# Fitting a nanobody to a greasy, charge-lined site on YlxR

The chemical problem on this bacterial YlxR family protein was that hydrophobic side chains sat interleaved with charges of both signs. A binder had to cover the greasy parts without stranding the charged ones. The binder here was a 118-residue nanobody, numbered sequentially rather than by an antibody scheme.

Target sequence: MLENYKKIERLCIVCRKKKSKGDLIRITRTPDGLVKIDLFKKLPGRGAYICSTIDCISKLKREDSLAYALKTKINREQFAEIKRELESLLERGDVKGESL

Starting nanobody: QVQLVESGGGLVQAGGSLRLSCAASGSDFRIEDMGWYRQAPGKQRDFLAVITSEGYPVYADSVKGRFTISRDNAKNTAYLQMNSLKVEDTAVYYCAAEARQYGIRLYWGQGTQVTVSS

Modelled complex:
Amino acid sequence: MLENYKKIERLCIVCRKKKSKGDLIRITRTPDGLVKIDLFKKLPGRGAYICSTIDCISKLKREDSLAYALKTKINREQFAEIKRELESLLERGDVKGESL
Amino acid sequence: QVQLVESGGGLVQAGGSLRLSCAASGSDFRIEDMGWYRQAPGKQRDFLAVITSEGYPVYADSVKGRFTISRDNAKNTAYLQMNSLKVEDTAVYYCAAEARQYGIRLYWGQGTQVTVSS
Repeated sequence: MLENYKKIERLCIVCRKKKSKGDLIRITRTPDGLVKIDLFKKLPGRGAYICSTIDCISKLKREDSLAYALKTKINREQFAEIKRELESLLERGDVKGESL
Repeated sequence: QVQLVESGGGLVQAGGSLRLSCAASGSDFRIEDMGWYRQAPGKQRDFLAVITSEGYPVYADSVKGRFTISRDNAKNTAYLQMNSLKVEDTAVYYCAAEARQYGIRLYWGQGTQVTVSS
């Protein structure tokens, strides 16, 4: 019954564990090169997924994790903003928005 | 806080059309991407469409060619034009939006009922 519409899983770029896509936060590099958090998880482009946990978000690295997964350079200012926004999502618990 | 209010729902005969609106309001916010979902009784919420602030639309396969998402950024409003409606399109339609105040959040409207009669 759970597999009548295949469950989509992705690897967290930090802990490398497979999780349901719904339990992960997606960071997307859009085709026009914009890197942003993608709460709908529907935008085209390369996606990187991270657990919505303090443990994974605190260990997120600019080059070895995020830039590597997205195959693009990410400057320190962009990275700092993305990390602040991830931390803000943890405080509010908003990663489960699609469950409504 | 950002509020989303859907309008334009109602009763329509099969083959007909409806246009839904979703207006965002609040103080000191910026709307990013906006989208539409629907939920029929006893079913999971289904994604329909999302449109970026730049106007780039993405559609679920089930509605391509029948539904068109658009937006008016000056009014912080998204629209869903629904043509060739079928009884199976009967559902509560929800607007969702990514908005920035103290960081990015996904906000949901309360929903508007669409009923398609044969």

All structures and binding effects were computed and would need experimental confirmation. Each mutant was built on the parent, the best design so far, and was dropped unless I say it took over. Target residues are marked as such; all others belong to the nanobody.

## Asp33→Asn, Gly35→Phe and Tyr102→Glu

In CDR1, Asp33 formed a salt bridge with target Lys36 and lay against target Phe40, which Gly35 grazed. Tyr102 in CDR3 brushed target Ser88. With these mutations applied, predicted binding fell sharply. No reliable complex emerged, though lost charge pairing and crowding were both plausible causes.

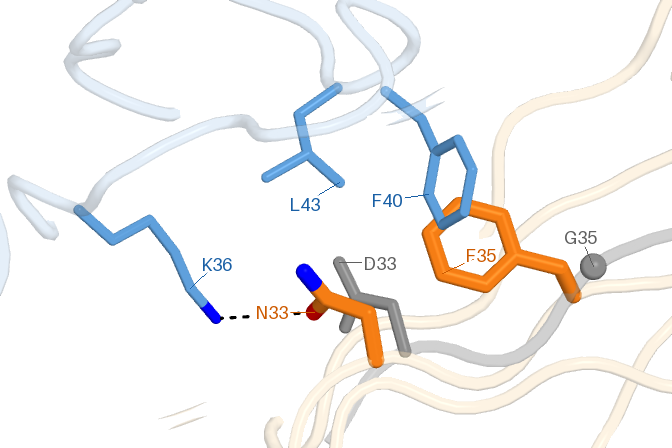
Asp33→Asn and Gly35→Phe near target Lys36, Phe40 and Leu43, with old side chains gray, new ones orange and target residues blue. Throughout, dashed lines are the polar contacts of just the one model drawn; the text goes by what most predictions agree on, which may be fewer bonds.

## Gly35→Val and Arg100→Asn

Gly35 bordered target Phe40, and CDR3's Arg100 paired with target Glu85. The pair was predicted to be strongly affinity-reducing. The model could not place the nanobody confidently; valine may have crowded the ring, and asparagine could not replace the charge.

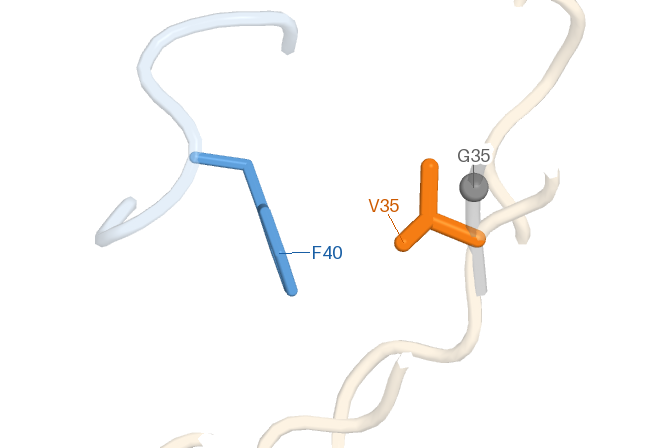
Gly35→Val beside target Phe40.

## Val58→Glu and Ala97→Phe

Val58 in CDR2 skimmed target Lys42 and Pro44, while Ala97 in CDR3 skimmed target Phe40. Adding these mutations weakened predicted binding. Phe97 found no lasting partner, and Glu98 lost its hydrogen bond to target Phe40's backbone, so the bulky ring may have shifted CDR3.

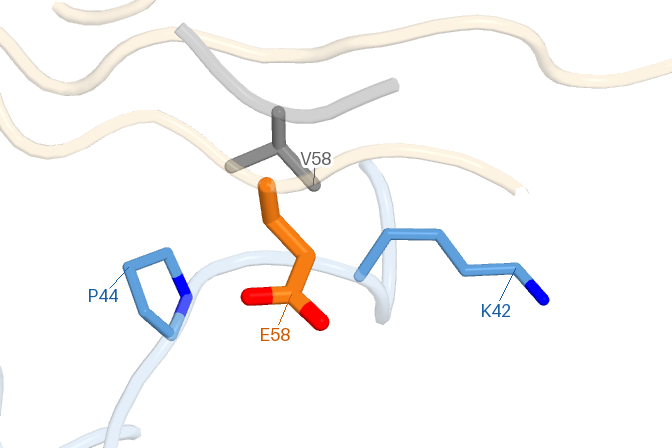
Val58→Glu near target Lys42 and Pro44.

## Gly35→Asp, Ala96→Arg and Arg100→Tyr

Gly35 and CDR3's Ala96 both adjoined target Phe40, and Arg100 bridged to target Glu85. Computed binding dropped steeply, with no dependable pose. Two charges beside a hydrophobic ring were probably costly, as was giving up the bridge.

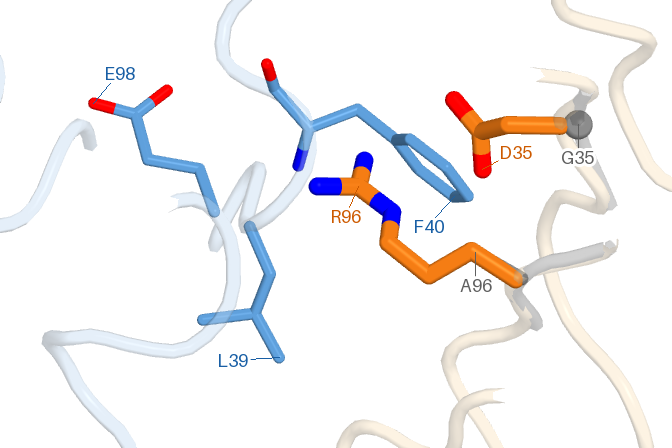
Ala96→Arg and Gly35→Asp overlaid on the parent's pose, near target Leu39, Phe40 and Glu98.

## Glu98→Gln and Ile104→Leu

Glu98 hydrogen-bonded to the backbone of target Leu39 and Phe40 but sat near the like charge of target Asp38. Ile104, also in CDR3, rested on target Leu39 and Glu85. The prediction was affinity-enhancing, and this mutant became the parent.

Gln98 bonded to the backbone of target Ile37 and Leu39. Leu104 packed against those same residues, and its backbone bonded to target Arg92. A neutral amide likely preserved hydrogen bonding while relieving repulsion, although neither mutation was tried alone.

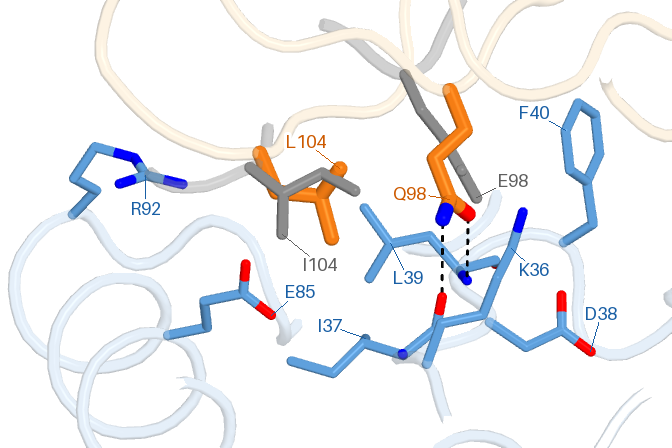
Glu98→Gln and Ile104→Leu among target Ile37, Asp38, Leu39, Phe40 and Arg92.

## Tyr56→Pro, Tyr102→Gly and Arg105→Gly

Tyr56 in CDR2 covered target Pro31 and Pro44. In CDR3, Tyr102 brushed target Arg92 and Arg105 paired with target Asp94. These mutations were expected to loosen binding. Pro56 and Gly102 held no steady contacts and Gly105 only grazed target Leu39, so lost packing and charge pairing probably contributed.

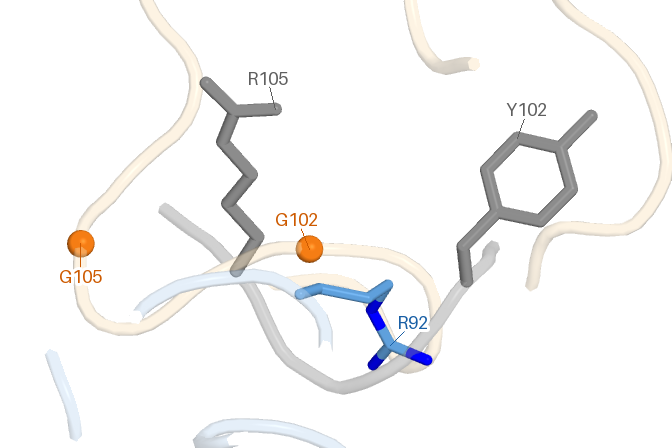
Arg105→Gly and Tyr102→Gly near target Arg92, with the parent overlaid on the new pose.

## Asp33→Trp and Leu104→Val

Asp33 paired with target Lys36 and touched target Phe40 and Leu43; Leu104 lay on target Ile37 and Leu39. Modelled binding went down heavily. Trp33 spread across the target's surface, while Val104 traded target Ile37 for Leu89. Extra packing apparently could not make up for the missing salt bridge.

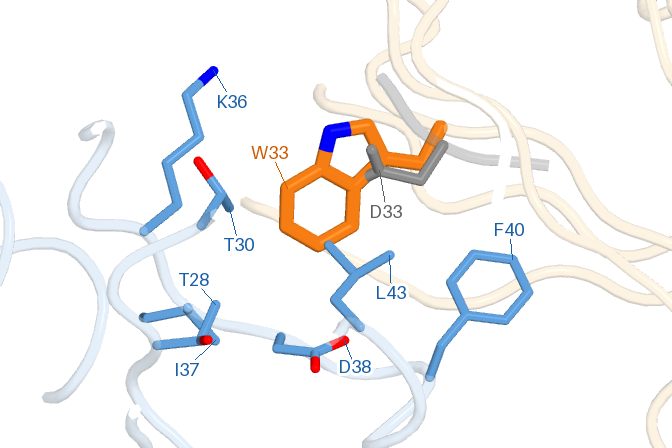
Asp33→Trp among target Lys36, Ile37, Asp38, Phe40 and Leu43.

## Asp33→Ile, Leu104→Glu and Arg105→Asn

Asp33 and Arg105 bridged to target Lys36 and Asp94 respectively, and Leu104 covered target Ile37 and Leu39. The set was predicted to be severely affinity-reducing. Both bridges vanished, although Glu54 picked up target Lys36. Glu104 left the hydrophobic patch, which presumably suited a carboxylate poorly.

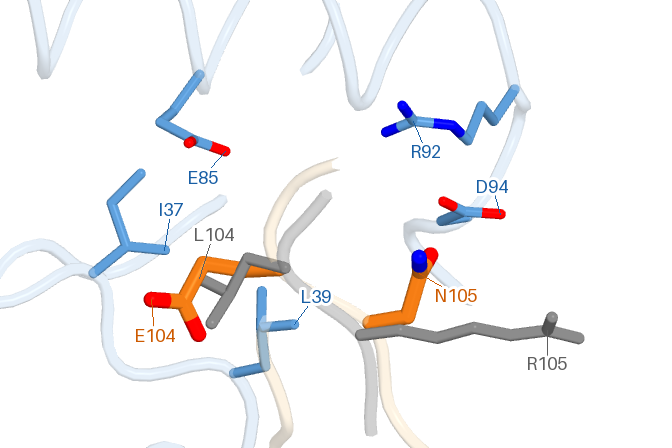
Leu104→Glu and Arg105→Asn near target Ile37, Leu39, Glu85, Arg92 and Asp94.

## Asp33→Ile, Ala96→Val and Ala97→Val

All three original residues adjoined target Phe40, with Asp33 also holding target Lys36. Adding the mutations made predicted binding weaker. The replacements stayed beside the ring, but Val50 lost target Lys42 and Leu43. Glu54 again took over the salt bridge, seemingly an inadequate substitute.

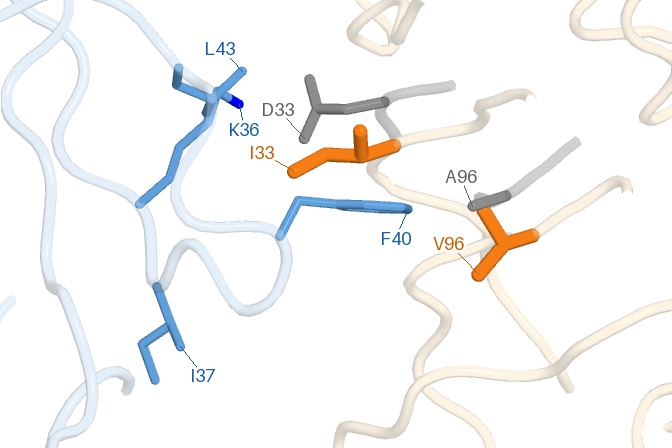
Asp33→Ile and Ala96→Val near target Lys36, Phe40 and Leu43.

## Tyr102→Arg and Leu104→Ile

Tyr102 lightly touched target Arg92, and Leu104 sat on target Ile37 and Leu39. With both changed, computed binding stayed about flat, and the parent was kept. Arg102 had no stable partner, while Ile104 retained the patch and added target Glu85 and Leu89. Either isomer seemed acceptable, hinting that Gln98 mattered more in the earlier gain.

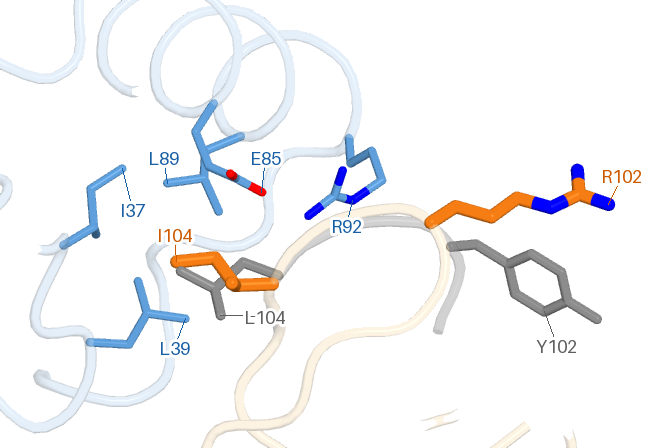
Leu104→Ile and Tyr102→Arg near target Ile37, Leu39, Glu85, Leu89 and Arg92.

## Gly35→Leu and Tyr102→Gln

Gly35 grazed target Phe40, and Tyr102 grazed target Arg92. The predicted effect was a large loss of affinity. Gln102 remained peripheral. Leu35 reached target Phe40 and Lys42, but Asp33 and Val50 both lost the ring, suggesting that glycine's empty space had let it seat properly.

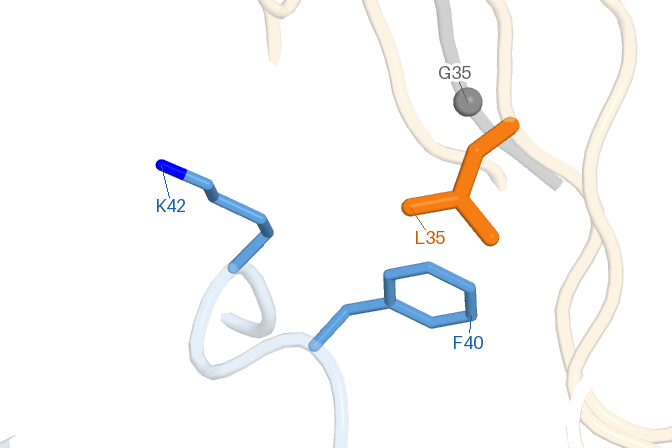
Gly35→Leu against target Phe40 and Lys42.

## Asp33→Ile, Ala97→Pro and Leu104→Tyr

Asp33 held target Lys36, Ala97 skimmed target Phe40, and Leu104 covered target Ile37 and Leu39. These mutations were expected to make binding much weaker. No trustworthy pose remained to explain why, though proline could have distorted CDR3 and tyrosine could have been too large.

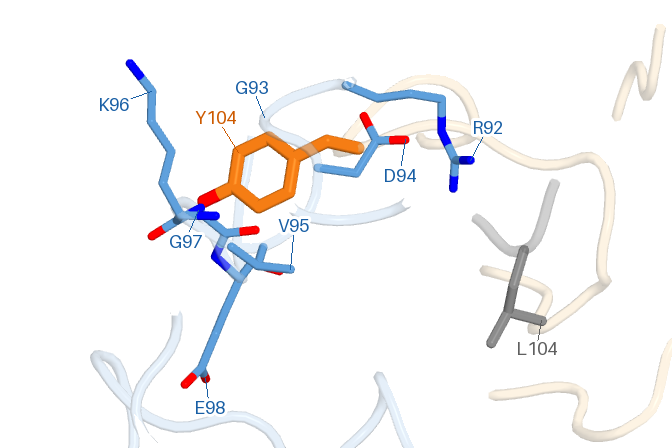
Leu104→Tyr overlaid on the parent's pose, near target Arg92, Asp94 and Gly97.

## Phe29→Ile, Tyr56→His and Val58→Asp

Phe29 in CDR1 had no persistent target contact. Tyr56 lay on target Pro31 and Pro44, and Val58 on the latter. Predicted binding went up, making this mutant the parent.

His56 kept target Pro31 and gained a hydrogen bond to target Asp32. Asp58 stayed on target Pro44, and Ile29 remained uninvolved. A small polar ring plausibly suited this acidic loop, but the three mutations were never separated.

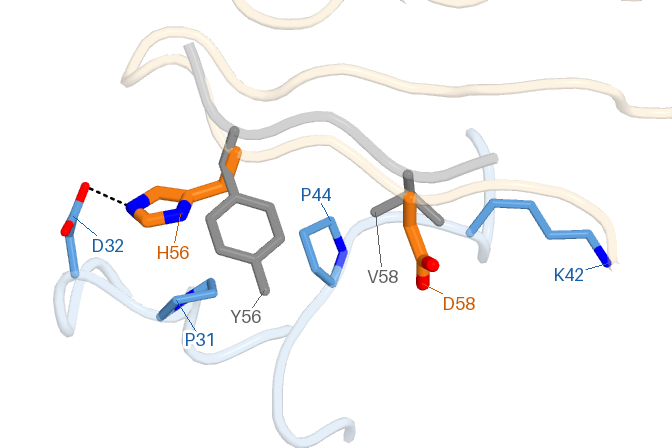
Tyr56→His and Val58→Asp near target Pro31, Asp32, Lys42 and Pro44.

## Gly35→Phe and His56→Met

Gly35 flanked target Phe40, and His56 hydrogen-bonded to target Asp32. The pair was computed to be strongly affinity-reducing. Met56 kept the packing but not the bond. Phe35 contacted target Phe40 while Asp33 and Val50 lost it, again suggesting crowding.

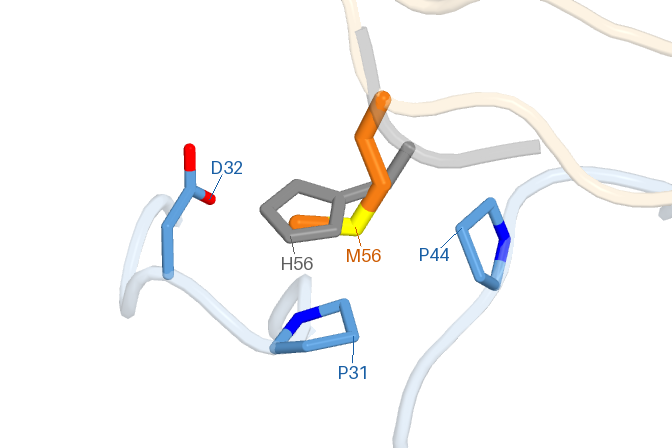
His56→Met near target Pro31, Asp32 and Pro44.

## Asp33→Lys, Ser53→Lys and Gly103→Ile

Asp33 and CDR2's Ser53 both engaged target Lys36, while Gly103 in CDR3 brushed target Glu85 and Arg92. Adding these mutations left predicted binding far weaker, without a credible pose. Surrounding a lysine with two more likely turned attraction into repulsion.

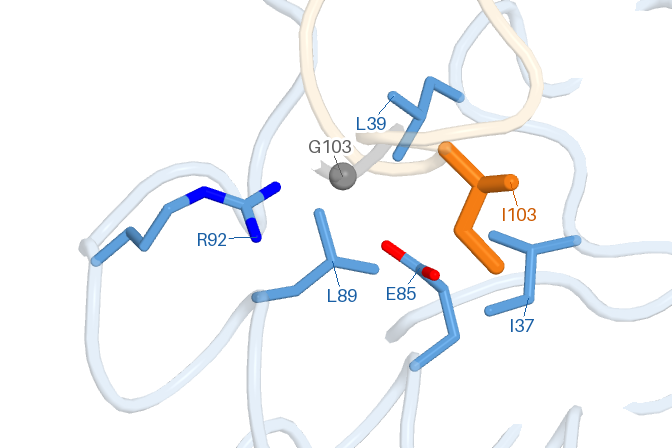
Gly103→Ile overlaid on the parent's pose, near target Leu39, Glu85, Leu89 and Arg92.

## Asp33→Phe and Leu106→His

Asp33 paired with target Lys36, and CDR3's Leu106 rested on target Leu39, Phe40 and Gly97. Modelled binding fell markedly. The nanobody docked differently, with Phe33 lacking the bridge and His106 on target Ile37, Leu39 and Leu89. Altering two supports around target Phe40 may have unseated it.

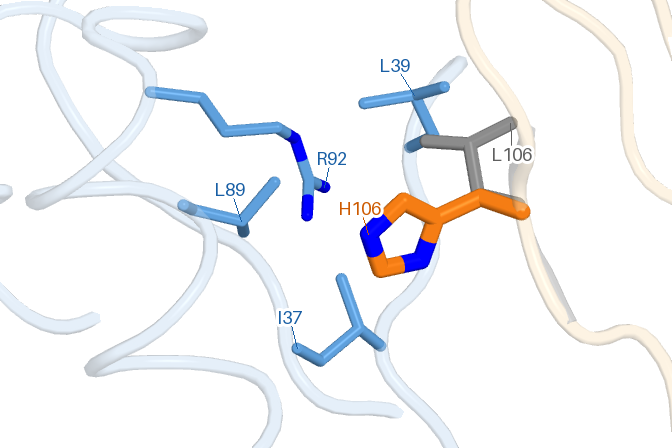
Leu106→His near target Ile37, Leu39, Leu89 and Arg92, with the parent overlaid on the new pose.

## The resulting design and what the target wanted

The best design carried Phe29→Ile, Tyr56→His, Val58→Asp, Glu98→Gln and Ile104→Leu. It was predicted to bind far better than the start, with a confidently modelled interface.

Final nanobody: QVQLVESGGGLVQAGGSLRLSCAASGSDIRIEDMGWYRQAPGKQRDFLAVITSEGHPDYADSVKGRFTISRDNAKNTAYLQMNSLKVEDTAVYYCAAQARQYGLRLYWGQGTQVTVSS

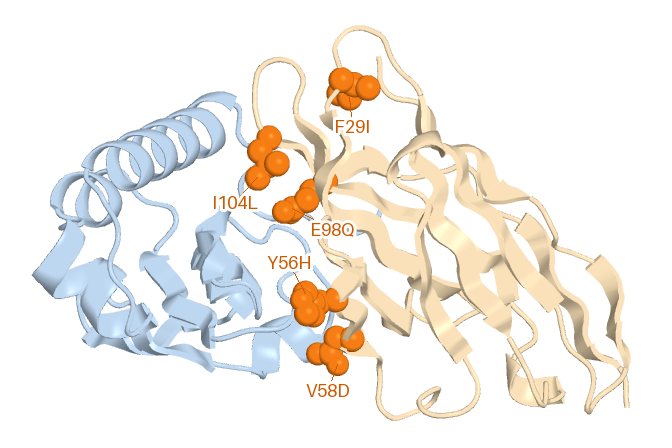
The final complex, with the target pale blue, the nanobody pale orange and the mutated side chains as orange spheres.

The predictions favored enclosing target Phe40 with Tyr37, Val50, Ala96 and Leu106, while Gly35 left it room. They favored leucine or isoleucine at 104 over target Ile37 and Leu39, and neutral Gln98 along that stretch of backbone. Around this core, the preferred partners were Asp33 and Ser53 for target Lys36, His56 for target Asp32, Arg100 for target Glu85, and Arg105 for target Asp94.

Every mutant that replaced Asp33 or Gly35 was predicted to bind worse, though each carried other mutations too. Overall, the predictions argued against adding bulk or charge beside target Phe40, and against trading a matched salt bridge for more hydrophobic contact.